Biochemist: A tyrosine on a helix, between a patch of phenylalanines and an acidic loop, marks this site on cold shock protein CspC from Gammaproteobacteria.

The target is: MEERYFGIIKTFDVFKGFGFIQRQKGKDVFFFYQEIEADDKILAEGDKVSFTVEIKPKGLRAFKIRKES

The starting antibody Fv is: VH: QITLKESGPTLVKPTQTLTLTCTFSGFSLSTISVLLSWIRQPPGKALEWLASILWDIIETYNPSLKSRLTVTKDTSKNQVVLTMTNMDPVDTATYYCARDGRRRKVYWGQGTLVTVSS VL: DIQMTQSPSSLSTSVGDRVTITCRASQDSISPVAWYQQKPGKAPKLLIYDTDDLESGVASRFSGSGSGTDFTFTISSLQPEDVATYFCQQLYRLLLTFGQGTKLEIK

Predicted starting complex, target first:
């Protein structure tokens, strides 16, 4: 699935290694830090991102996360 | 292609300090936010996590060993270094470095056997 | 602080049999698990990551499942080359935790 979506970082806890992306419509999307493609940047609340989504056993998960300017 | 290779002495005497180096290829530590870990396995026994470092700002250590362990990064050489003080024969093990990656994968080095004896 | 408890600790069975190994986490960390095969003198080989995703080049007879605190690894039809020790691994709060391993033999 190559469809990309856009959202805003709602939370990112570096010590826990995960966060949530807020979409304009729909539920928040969970991500692990390993899926951030801009590896030299720590994401902060309010950052604009693009990402892909997959359905995993515990719900939607974001992949291929890129910070957008 | 991501690869990791452990290097250092294979024989250490009791009380000496062990220094092991993990050298990476296929990515740059100066541009990658990844978890780098050291793990050991005594012969015939379970794996034991020693330490991890995320970026240059978060280091975590096995609480039972933390007074003996230091992990540092050398981004110019694409290396992570483990230092373990006051070695003892019970510390004889294969030492691995590991790196996490996308989709929660962990990439392992081939390991290096360190024997601690007189 | 999470402990992973594997069951059984050893298993002896026949070629062609279905093998099931379980890991139980001491608490639900929301983290998935990975499963590894390790042969004597070799580094662990990744078989399953993210609980149920098969690693590239790994035979389809291997599978994983589970969520919460209970995770299962299955070999659908045991082959002679599958003699090894198997263990689970979880990454939680930047710590790697490992099951104690299951030694699999063919009788």
């Amino acid at each position: 699935m190559e469809e990309r979506y856009f959202g805003i970082i709602k939370t990112f806890d570096v010590f826990k290694g995960f966060g949530f992306i807020q979409r304009q419509k729909g539920k928040d999307v969970f991500f692990f830090y390993q899926e951030i493609e801009a590896d030299d940047k720590i994401l902060a609340e309010g950052d604009k991102v693009s990402f892909t989504v997959e359905i995993k056993p515990k719900g939607l998960r974001a992949f291929k996360i890129r910070k957008e300017s | 292609q991501i690869t990791l290779k452990e290097s250092g002495p294979t024989l250490v005497k009791p009380t000496q300090t062990l220094t092991l180096t993990c050298t990476f290829s296929g990515f740059s530590l100066s541009t990658i936010s990844v978890l780098l870990s050291w793990i050991r396995q005594p012969p015939g026994k379970a794996l034991e996590w020693l330490a991890s470092i995320l970026w240059d700002i978060i280091e975590t250590y096995n609480p039972s060993l933390k007074s003996r362990l230091t992990v540092t990064k050398d981004t110019s050489k694409n290396q992570v270094v483990l230092t373990m003080t006051n070695m003892d024969p019970v510390d004889t093990a294969t030492y691995y470095c590991a790196r996490d990656g996308r989709r929660r994968k962990v990439y392992w080095g081939q390991g290096t056997l360190v024997t601690v004896s007189s | 602080d999470i402990q992973m408890t594997q069951s059984p600790s050893s298993l002896s069975t026949s070629v062609g049999d279905r093998v099931t190994i379980t890991c139980r986490a001491s608490q639900d960390s929301i983290s998935p698990v990975a499963w590894y095969q390790q042969k004597p003198g070799k580094a662990p080989k990744l078989l399953i990551y993210d609980t149920d995703d098969l690693e590239s080049g790994v035979a389809s007879r291997f599978s994983g499942s589970g969520s919460g605190t209970d995770f299962t690894f299955t070999i659908s039809s045991l082959q002679p080359e599958d003699v090894a020790t198997y263990f689970c691994q979880q990454l939680y709060r930047l710590l790697l935790t490992f099951g104690q391993g299951t030694k699999l033999e063919i009788k």

How do they meet?

Structural biologist: All structures and binding effects here are computed predictions, not laboratory measurements. Numbering is sequential along each chain. That tyrosine, target Tyr33, lies against heavy-chain Leu54 and Asp100. Arginines in CDR-H3 reach the target's helix and nearby glutamates, while the light chain covers phenylalanines and basic residues.

Biochemist: How should heavy-chain L35I+I58F rank against the start, our running best?

Structural biologist: Far below it in predicted binding. Heavy-chain Leu35 in CDR-H1 grazes target Tyr33, and Ile58 in CDR-H2 rests against target Val14 and Phe15. A rigid ring may fit that patch poorly, but the design has no reliable pose to show its new contacts.

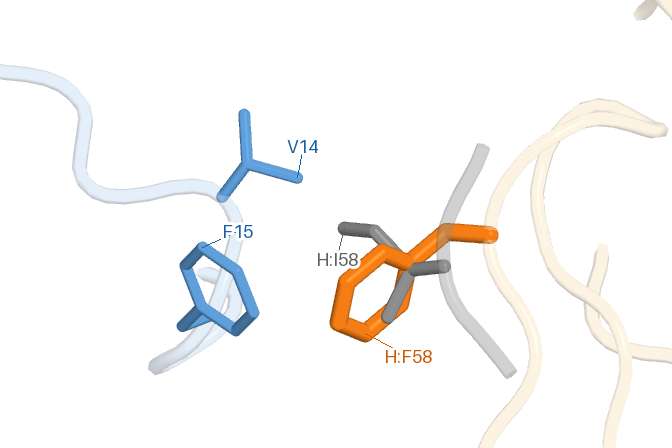
Heavy-chain I58F is overlaid on the earlier pose, old side chain gray, new orange, and target Val14 and Phe15 blue. Throughout, dashed lines are the polar contacts of just the one model drawn; some don't hold up in repeat predictions, and the text doesn't count them.

Biochemist: Which way does heavy-chain R103K + light-chain D50W shift affinity?

Structural biologist: Sharply downward, the prediction says. Heavy-chain Arg103 forms a salt bridge with target Glu54, lies against Phe63 and makes a backbone hydrogen bond to Glu35. Light-chain Asp50 in CDR-L2 pairs with target Lys56 and Arg61. Lysine keeps the charge but lacks arginine's flat guanidinium, and tryptophan cannot form salt bridges.

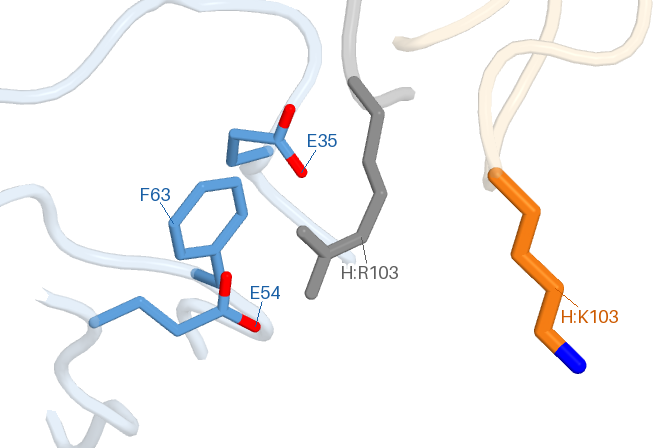
Heavy-chain R103K is overlaid near target Glu35, Glu54 and Phe63.

Biochemist: Is heavy-chain R103I + light-chain D50P better, worse or tied?

Structural biologist: Far worse, as modelled. Both side chains lose the charges that complement target Glu54, Lys56 and Arg61, and proline may also distort CDR-L2.

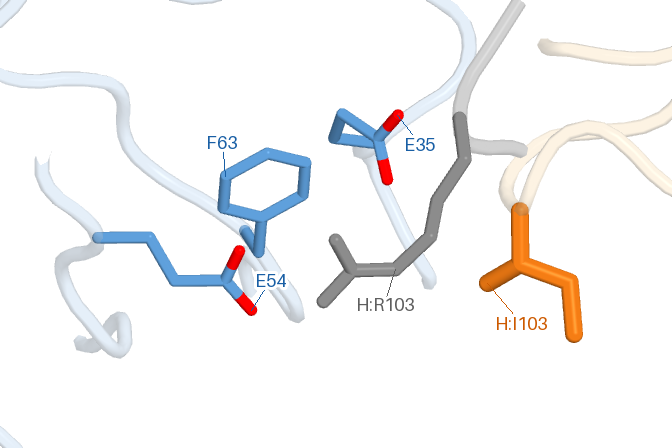
Heavy-chain R103I is overlaid near target Glu35, Glu54 and Phe63.

Biochemist: Where does heavy-chain R103E+R104E rank?

Structural biologist: Below the running best in predicted binding. Heavy-chain Arg104 ordinarily leans on target Phe32 and hydrogen-bonds to Gln34. The new contacts are uncertain, but glutamate at 103 would face target Glu54, plausibly turning attraction into repulsion.

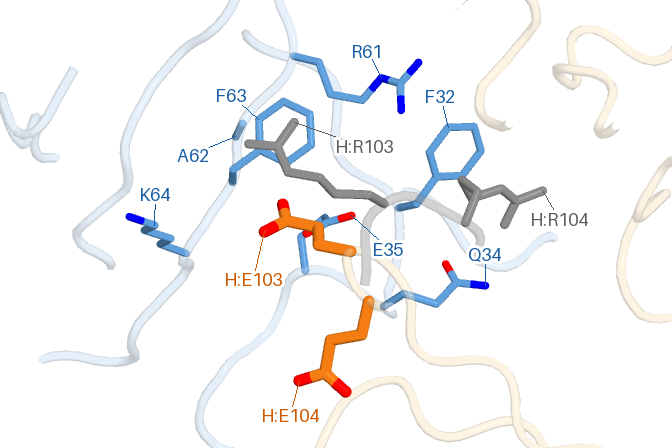
Heavy-chain R103E+R104E is overlaid near target Phe32, Gln34, Glu35 and Phe63.

Biochemist: What happens to affinity with heavy-chain S33N+R102H?

Structural biologist: It is expected to drop steeply. Heavy-chain Ser33 skims target Tyr33, Asp39 and Lys41, while heavy-chain Arg102 lies along target Glu35 and forms a salt bridge with Glu37. Histidine, shorter and mostly neutral, probably suits this acidic stretch less, though the asparagine may contribute.

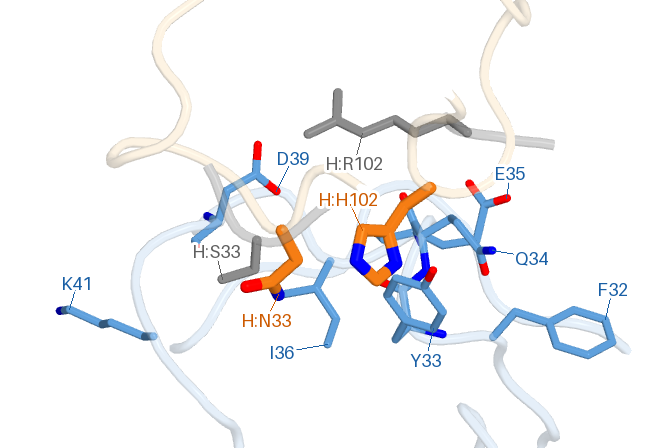
Heavy-chain S33N+R102H is overlaid near target Tyr33, Glu35 and Asp39.

Biochemist: How would you tag light-chain I30R+L95R?

Structural biologist: Worse, by prediction. Light-chain Ile30 in CDR-L1 nestles against target Phe18 and Phe30, whereas Leu95 in CDR-L3 has no lasting target contact. Arginine may be a poor substitute for compact hydrophobic packing, but neither new side chain can be placed reliably.

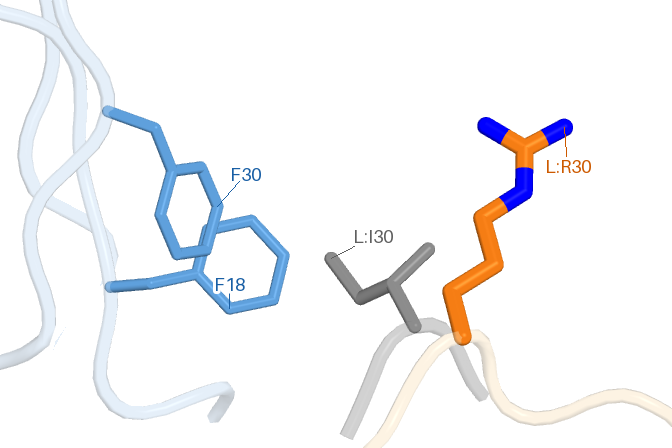
Light-chain I30R is overlaid near target Phe18 and Phe30.

Biochemist: How does heavy-chain D100L+R103L compare with the running best?

Structural biologist: Its computed binding falls far below. Heavy-chain Asp100 hydrogen-bonds to target Tyr33 and Gln34. Leucine side chains can reproduce neither those bonds nor the salt bridge from position 103, suggesting that hydrophobic bulk alone is insufficient here.

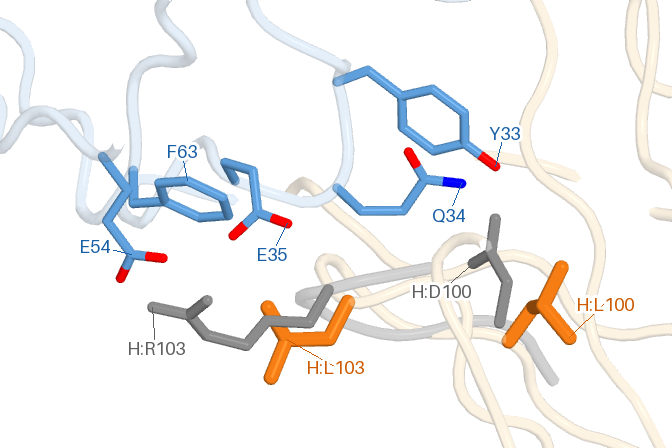
Heavy-chain D100L+R103L is overlaid near target Tyr33, Gln34, Glu54 and Phe63.

Biochemist: In which direction does heavy-chain R103K + light-chain R93Y move affinity?

Structural biologist: Strongly downward, as predicted. Light-chain Arg93 in CDR-L3 only brushes target Phe15 and Lys16. Lysine again accompanies a loss at heavy-chain 103, hinting that arginine's shape matters against target Phe63, although neither design isolates that mutation.

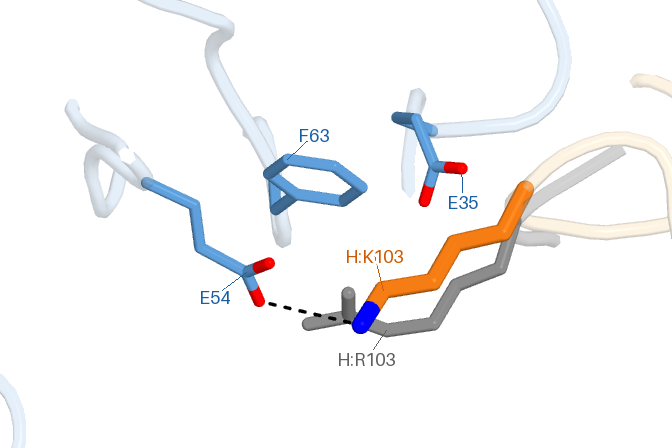
Heavy-chain R103K appears with target Glu35, Glu54 and Phe63.

Biochemist: Better, worse or a tie for heavy-chain T31N+R103E?

Structural biologist: Much worse in the prediction. Heavy-chain Thr31 in CDR-H1 scarcely reaches target Asp39, so the charge reversal beside target Glu54 seems the likelier cause. The new arrangement is unresolved.

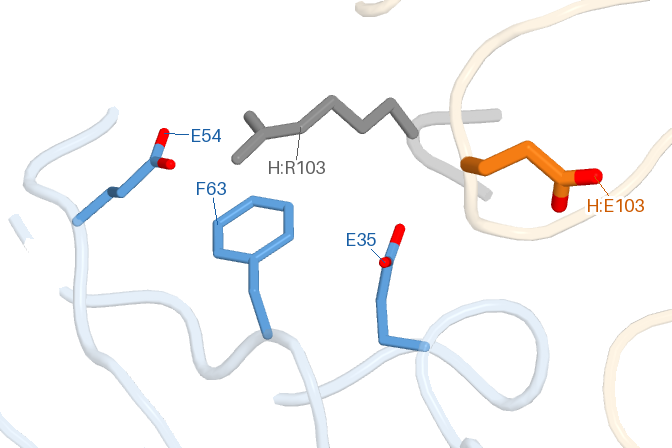
Heavy-chain R103E is overlaid near target Glu35, Glu54 and Phe63.

Biochemist: Where would you place heavy-chain D100S+R104G?

Structural biologist: Below the running best in modelled binding. Heavy-chain Ser100 loses the aspartate's hydrogen bonds to target Tyr33 and Gln34. Heavy-chain Gly104 gives up target Phe32 and only grazes Gln34. Light-chain Leu94 gains contact with target Tyr33, apparently too little to compensate for the shortened side chains.

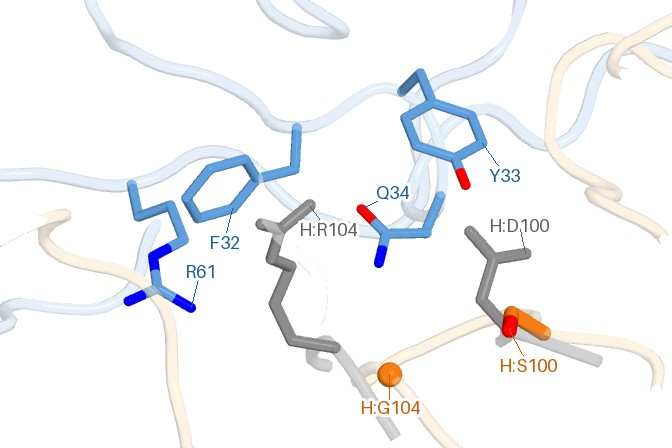
Heavy-chain D100S+R104G appears with target Phe32, Tyr33, Gln34 and Arg61.

Biochemist: Does affinity rise or fall with heavy-chain R102Y+R104N?

Structural biologist: It is predicted to fall a long way. Tyrosine cannot keep the salt bridge to target Glu37, and asparagine is probably too short to lie across target Phe32 while bonding to Gln34.

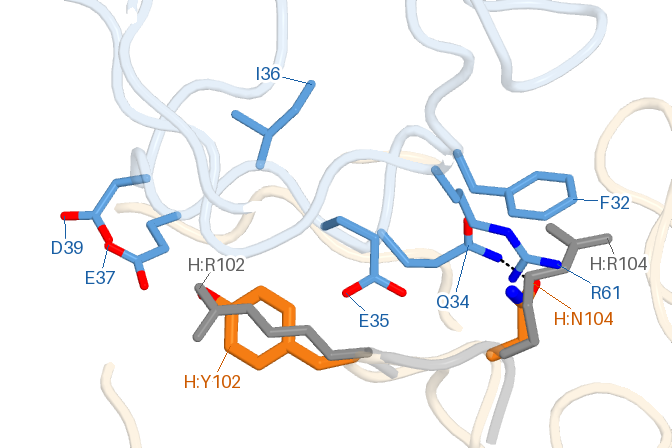
Heavy-chain R102Y+R104N appears with target Phe32, Gln34, Glu35 and Glu37.

Biochemist: What label fits heavy-chain R103Y+R104K?

Structural biologist: Worse, as computed. Tyrosine might still lie against target Phe63 but offers Glu54 no charge, and lysine has less flat surface for target Phe32. Without a dependable pose, both explanations remain inferences.

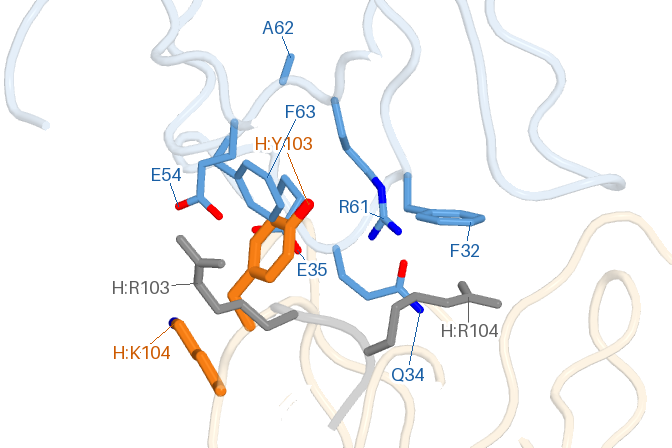
Heavy-chain R103Y+R104K is overlaid near target Phe32, Gln34, Glu54 and Phe63.

Biochemist: How should heavy-chain L35I + light-chain D50Y rank?

Structural biologist: Far below the running best, by prediction. Like tryptophan and proline, tyrosine removes the carboxylate that pairs with target Lys56 and Arg61. That is a plausible common cause, but heavy-chain L35I, near target Tyr33, also features in an earlier large loss.

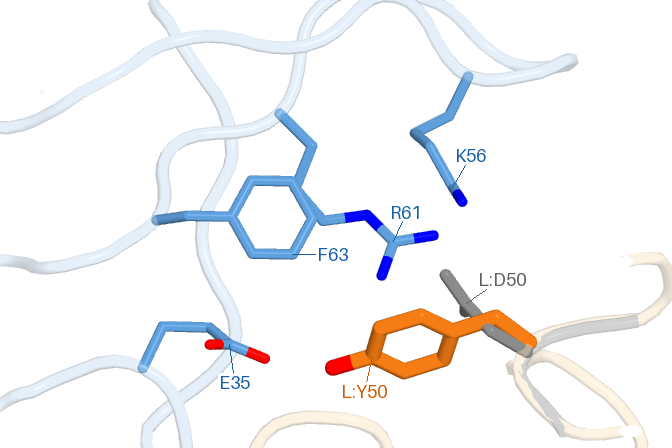
Light-chain D50Y is overlaid near target Lys56, Arg61 and Phe63.

Biochemist: Which way does affinity go with heavy-chain R104Q + light-chain I30R?

Structural biologist: Steeply down, as modelled. Glutamine can hydrogen-bond but has less reach than arginine toward target Phe32 and Gln34. Meanwhile, the light-chain mutation would put a charge where isoleucine covers target Phe18 and Phe30. Either could be responsible.

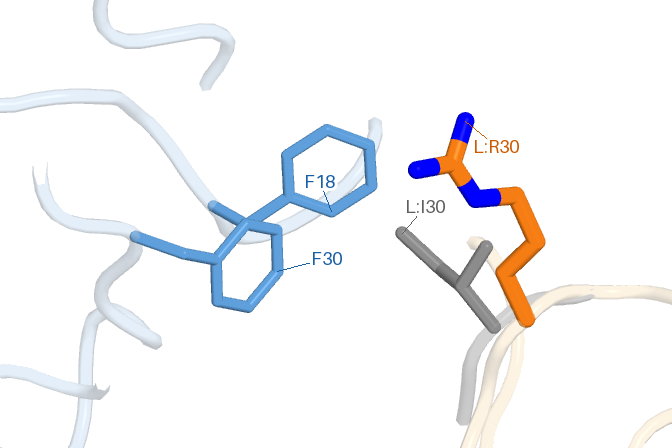
Light-chain I30R is overlaid near target Phe18 and Phe30.

Biochemist: Is heavy-chain I32H+R103Y better, worse or level?

Structural biologist: Far worse in predicted binding. Heavy-chain Ile32 in CDR-H1 sits against target Asp39, and histidine may disturb that fit. Tyrosine again removes the positive partner of target Glu54.

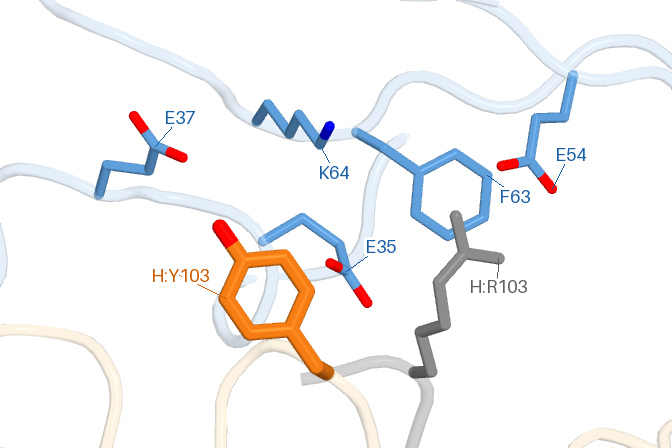
Heavy-chain R103Y is overlaid near target Glu35, Glu54 and Phe63.

Biochemist: Where does heavy-chain I32H+D100F stand?

Structural biologist: Far below in the prediction, so the start remains the running best. Besides the change next to target Asp39, phenylalanine replaces a small hydrogen-bond acceptor at target Tyr33 and Gln34. Together with leucine and serine, it suggests a preference for aspartate there.

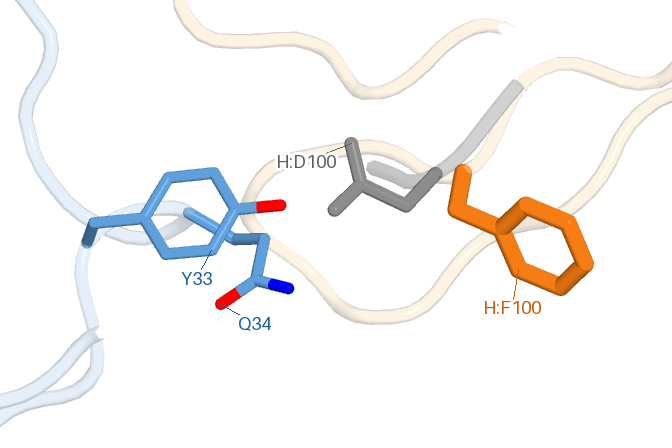
Heavy-chain D100F is overlaid near target Tyr33 and Gln34.

Biochemist: How does heavy-chain R102K+V106L shift affinity?

Structural biologist: Upward; predicted affinity rises, and this becomes the running best. Heavy-chain Lys102 gives up arginine's salt bridge to target Glu37, stays against Glu35 and hydrogen-bonds to the backbone of Gln34 and Ile36. Its flexible chain and ammonium tip may suit carbonyls at the helix end in a way histidine and tyrosine cannot.

Neither valine nor leucine at heavy-chain 106, also in CDR-H3, holds a target contact, though an indirect effect is possible. Light-chain Leu94 gains packing against target Tyr33, as it does in the losing D100S+R104G design, so that contact alone guarantees nothing.

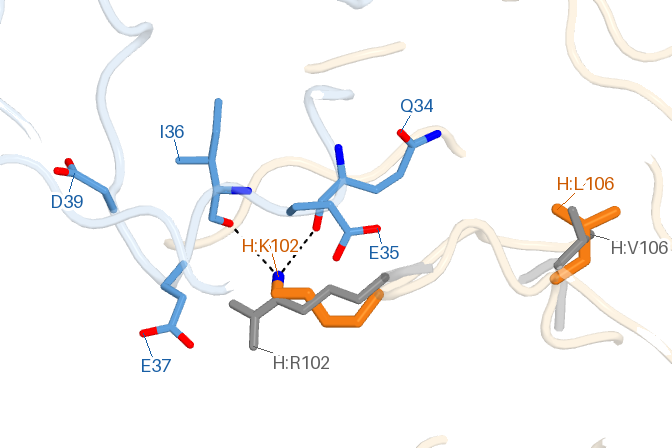
Heavy-chain R102K+V106L appears with target Gln34, Glu35, Ile36 and Glu37.

Biochemist: On that background, is heavy-chain E59K+T60I better, worse or tied?

Structural biologist: Better, as predicted, and both mutations are kept. Neither CDR-H2 position touches the target consistently, before or after. Elsewhere, heavy-chain Ser33 gains a backbone-to-backbone hydrogen bond with target Asp39 and a bond to the backbone of Asp40. Heavy-chain Ile32 settles against target Asp39, as in the start, while heavy-chain Asp100 loses its packing against target Tyr33 and Gln34 but keeps its hydrogen bonds. The loops may readjust, but the contacts do not show how these mutations cause that.

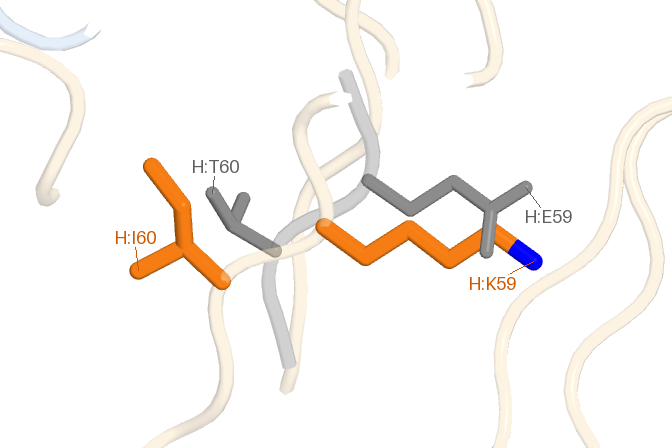
Heavy-chain E59K+T60I appears with no target residue close enough to draw.

Biochemist: Which design is best overall?

Structural biologist: The one carrying heavy-chain E59K+T60I+R102K+V106L, which is predicted to bind far better than the start, with a confidently modelled interface.

Its sequence is: VH: QITLKESGPTLVKPTQTLTLTCTFSGFSLSTISVLLSWIRQPPGKALEWLASILWDIIKIYNPSLKSRLTVTKDTSKNQVVLTMTNMDPVDTATYYCARDGKRRKLYWGQGTLVTVSS VL: DIQMTQSPSSLSTSVGDRVTITCRASQDSISPVAWYQQKPGKAPKLLIYDTDDLESGVASRFSGSGSGTDFTFTISSLQPEDVATYFCQQLYRLLLTFGQGTKLEIK

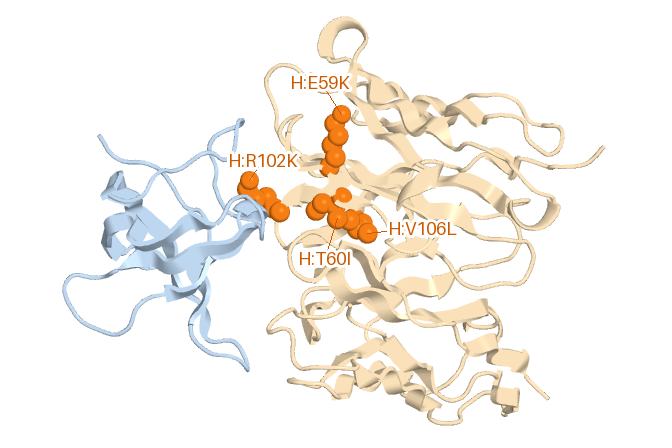
The whole complex shows the target pale blue, the binder pale orange and the mutated side chains as orange spheres.

Biochemist: What does this target want from a binder?

Structural biologist: The predictions favor a polar, mostly positive CDR-H3 around the target's helix. That means heavy-chain Asp100 for target Tyr33 and Gln34, heavy-chain Lys102 for the target backbone at Gln34 and Ile36, heavy-chain Arg103 for target Glu54 and Phe63, and heavy-chain Arg104 for target Phe32 and Gln34.

Around this they favor hydrophobic cover: heavy-chain Leu54, Trp55 and Ile58 over target Phe12, Val14, Phe15 and Tyr33, and light-chain Ile30, Pro32 and Leu94 over target Phe30, Phe32 and Tyr33. Light-chain Asp28, Asp50 and Asp53 supply negative charge for target Lys58, Lys56 and Arg61, while heavy-chain Ser33 bonds to the backbone of the target's acidic loop.

They disfavor replacing heavy-chain Asp100, Arg103 or Arg104, putting a ring at heavy-chain 102, neutralizing light-chain Asp50, or placing arginine at light-chain 30. Because the mutations come in pairs, each preference is an inference, but together they suggest that side-chain shape and reach matter here alongside charge.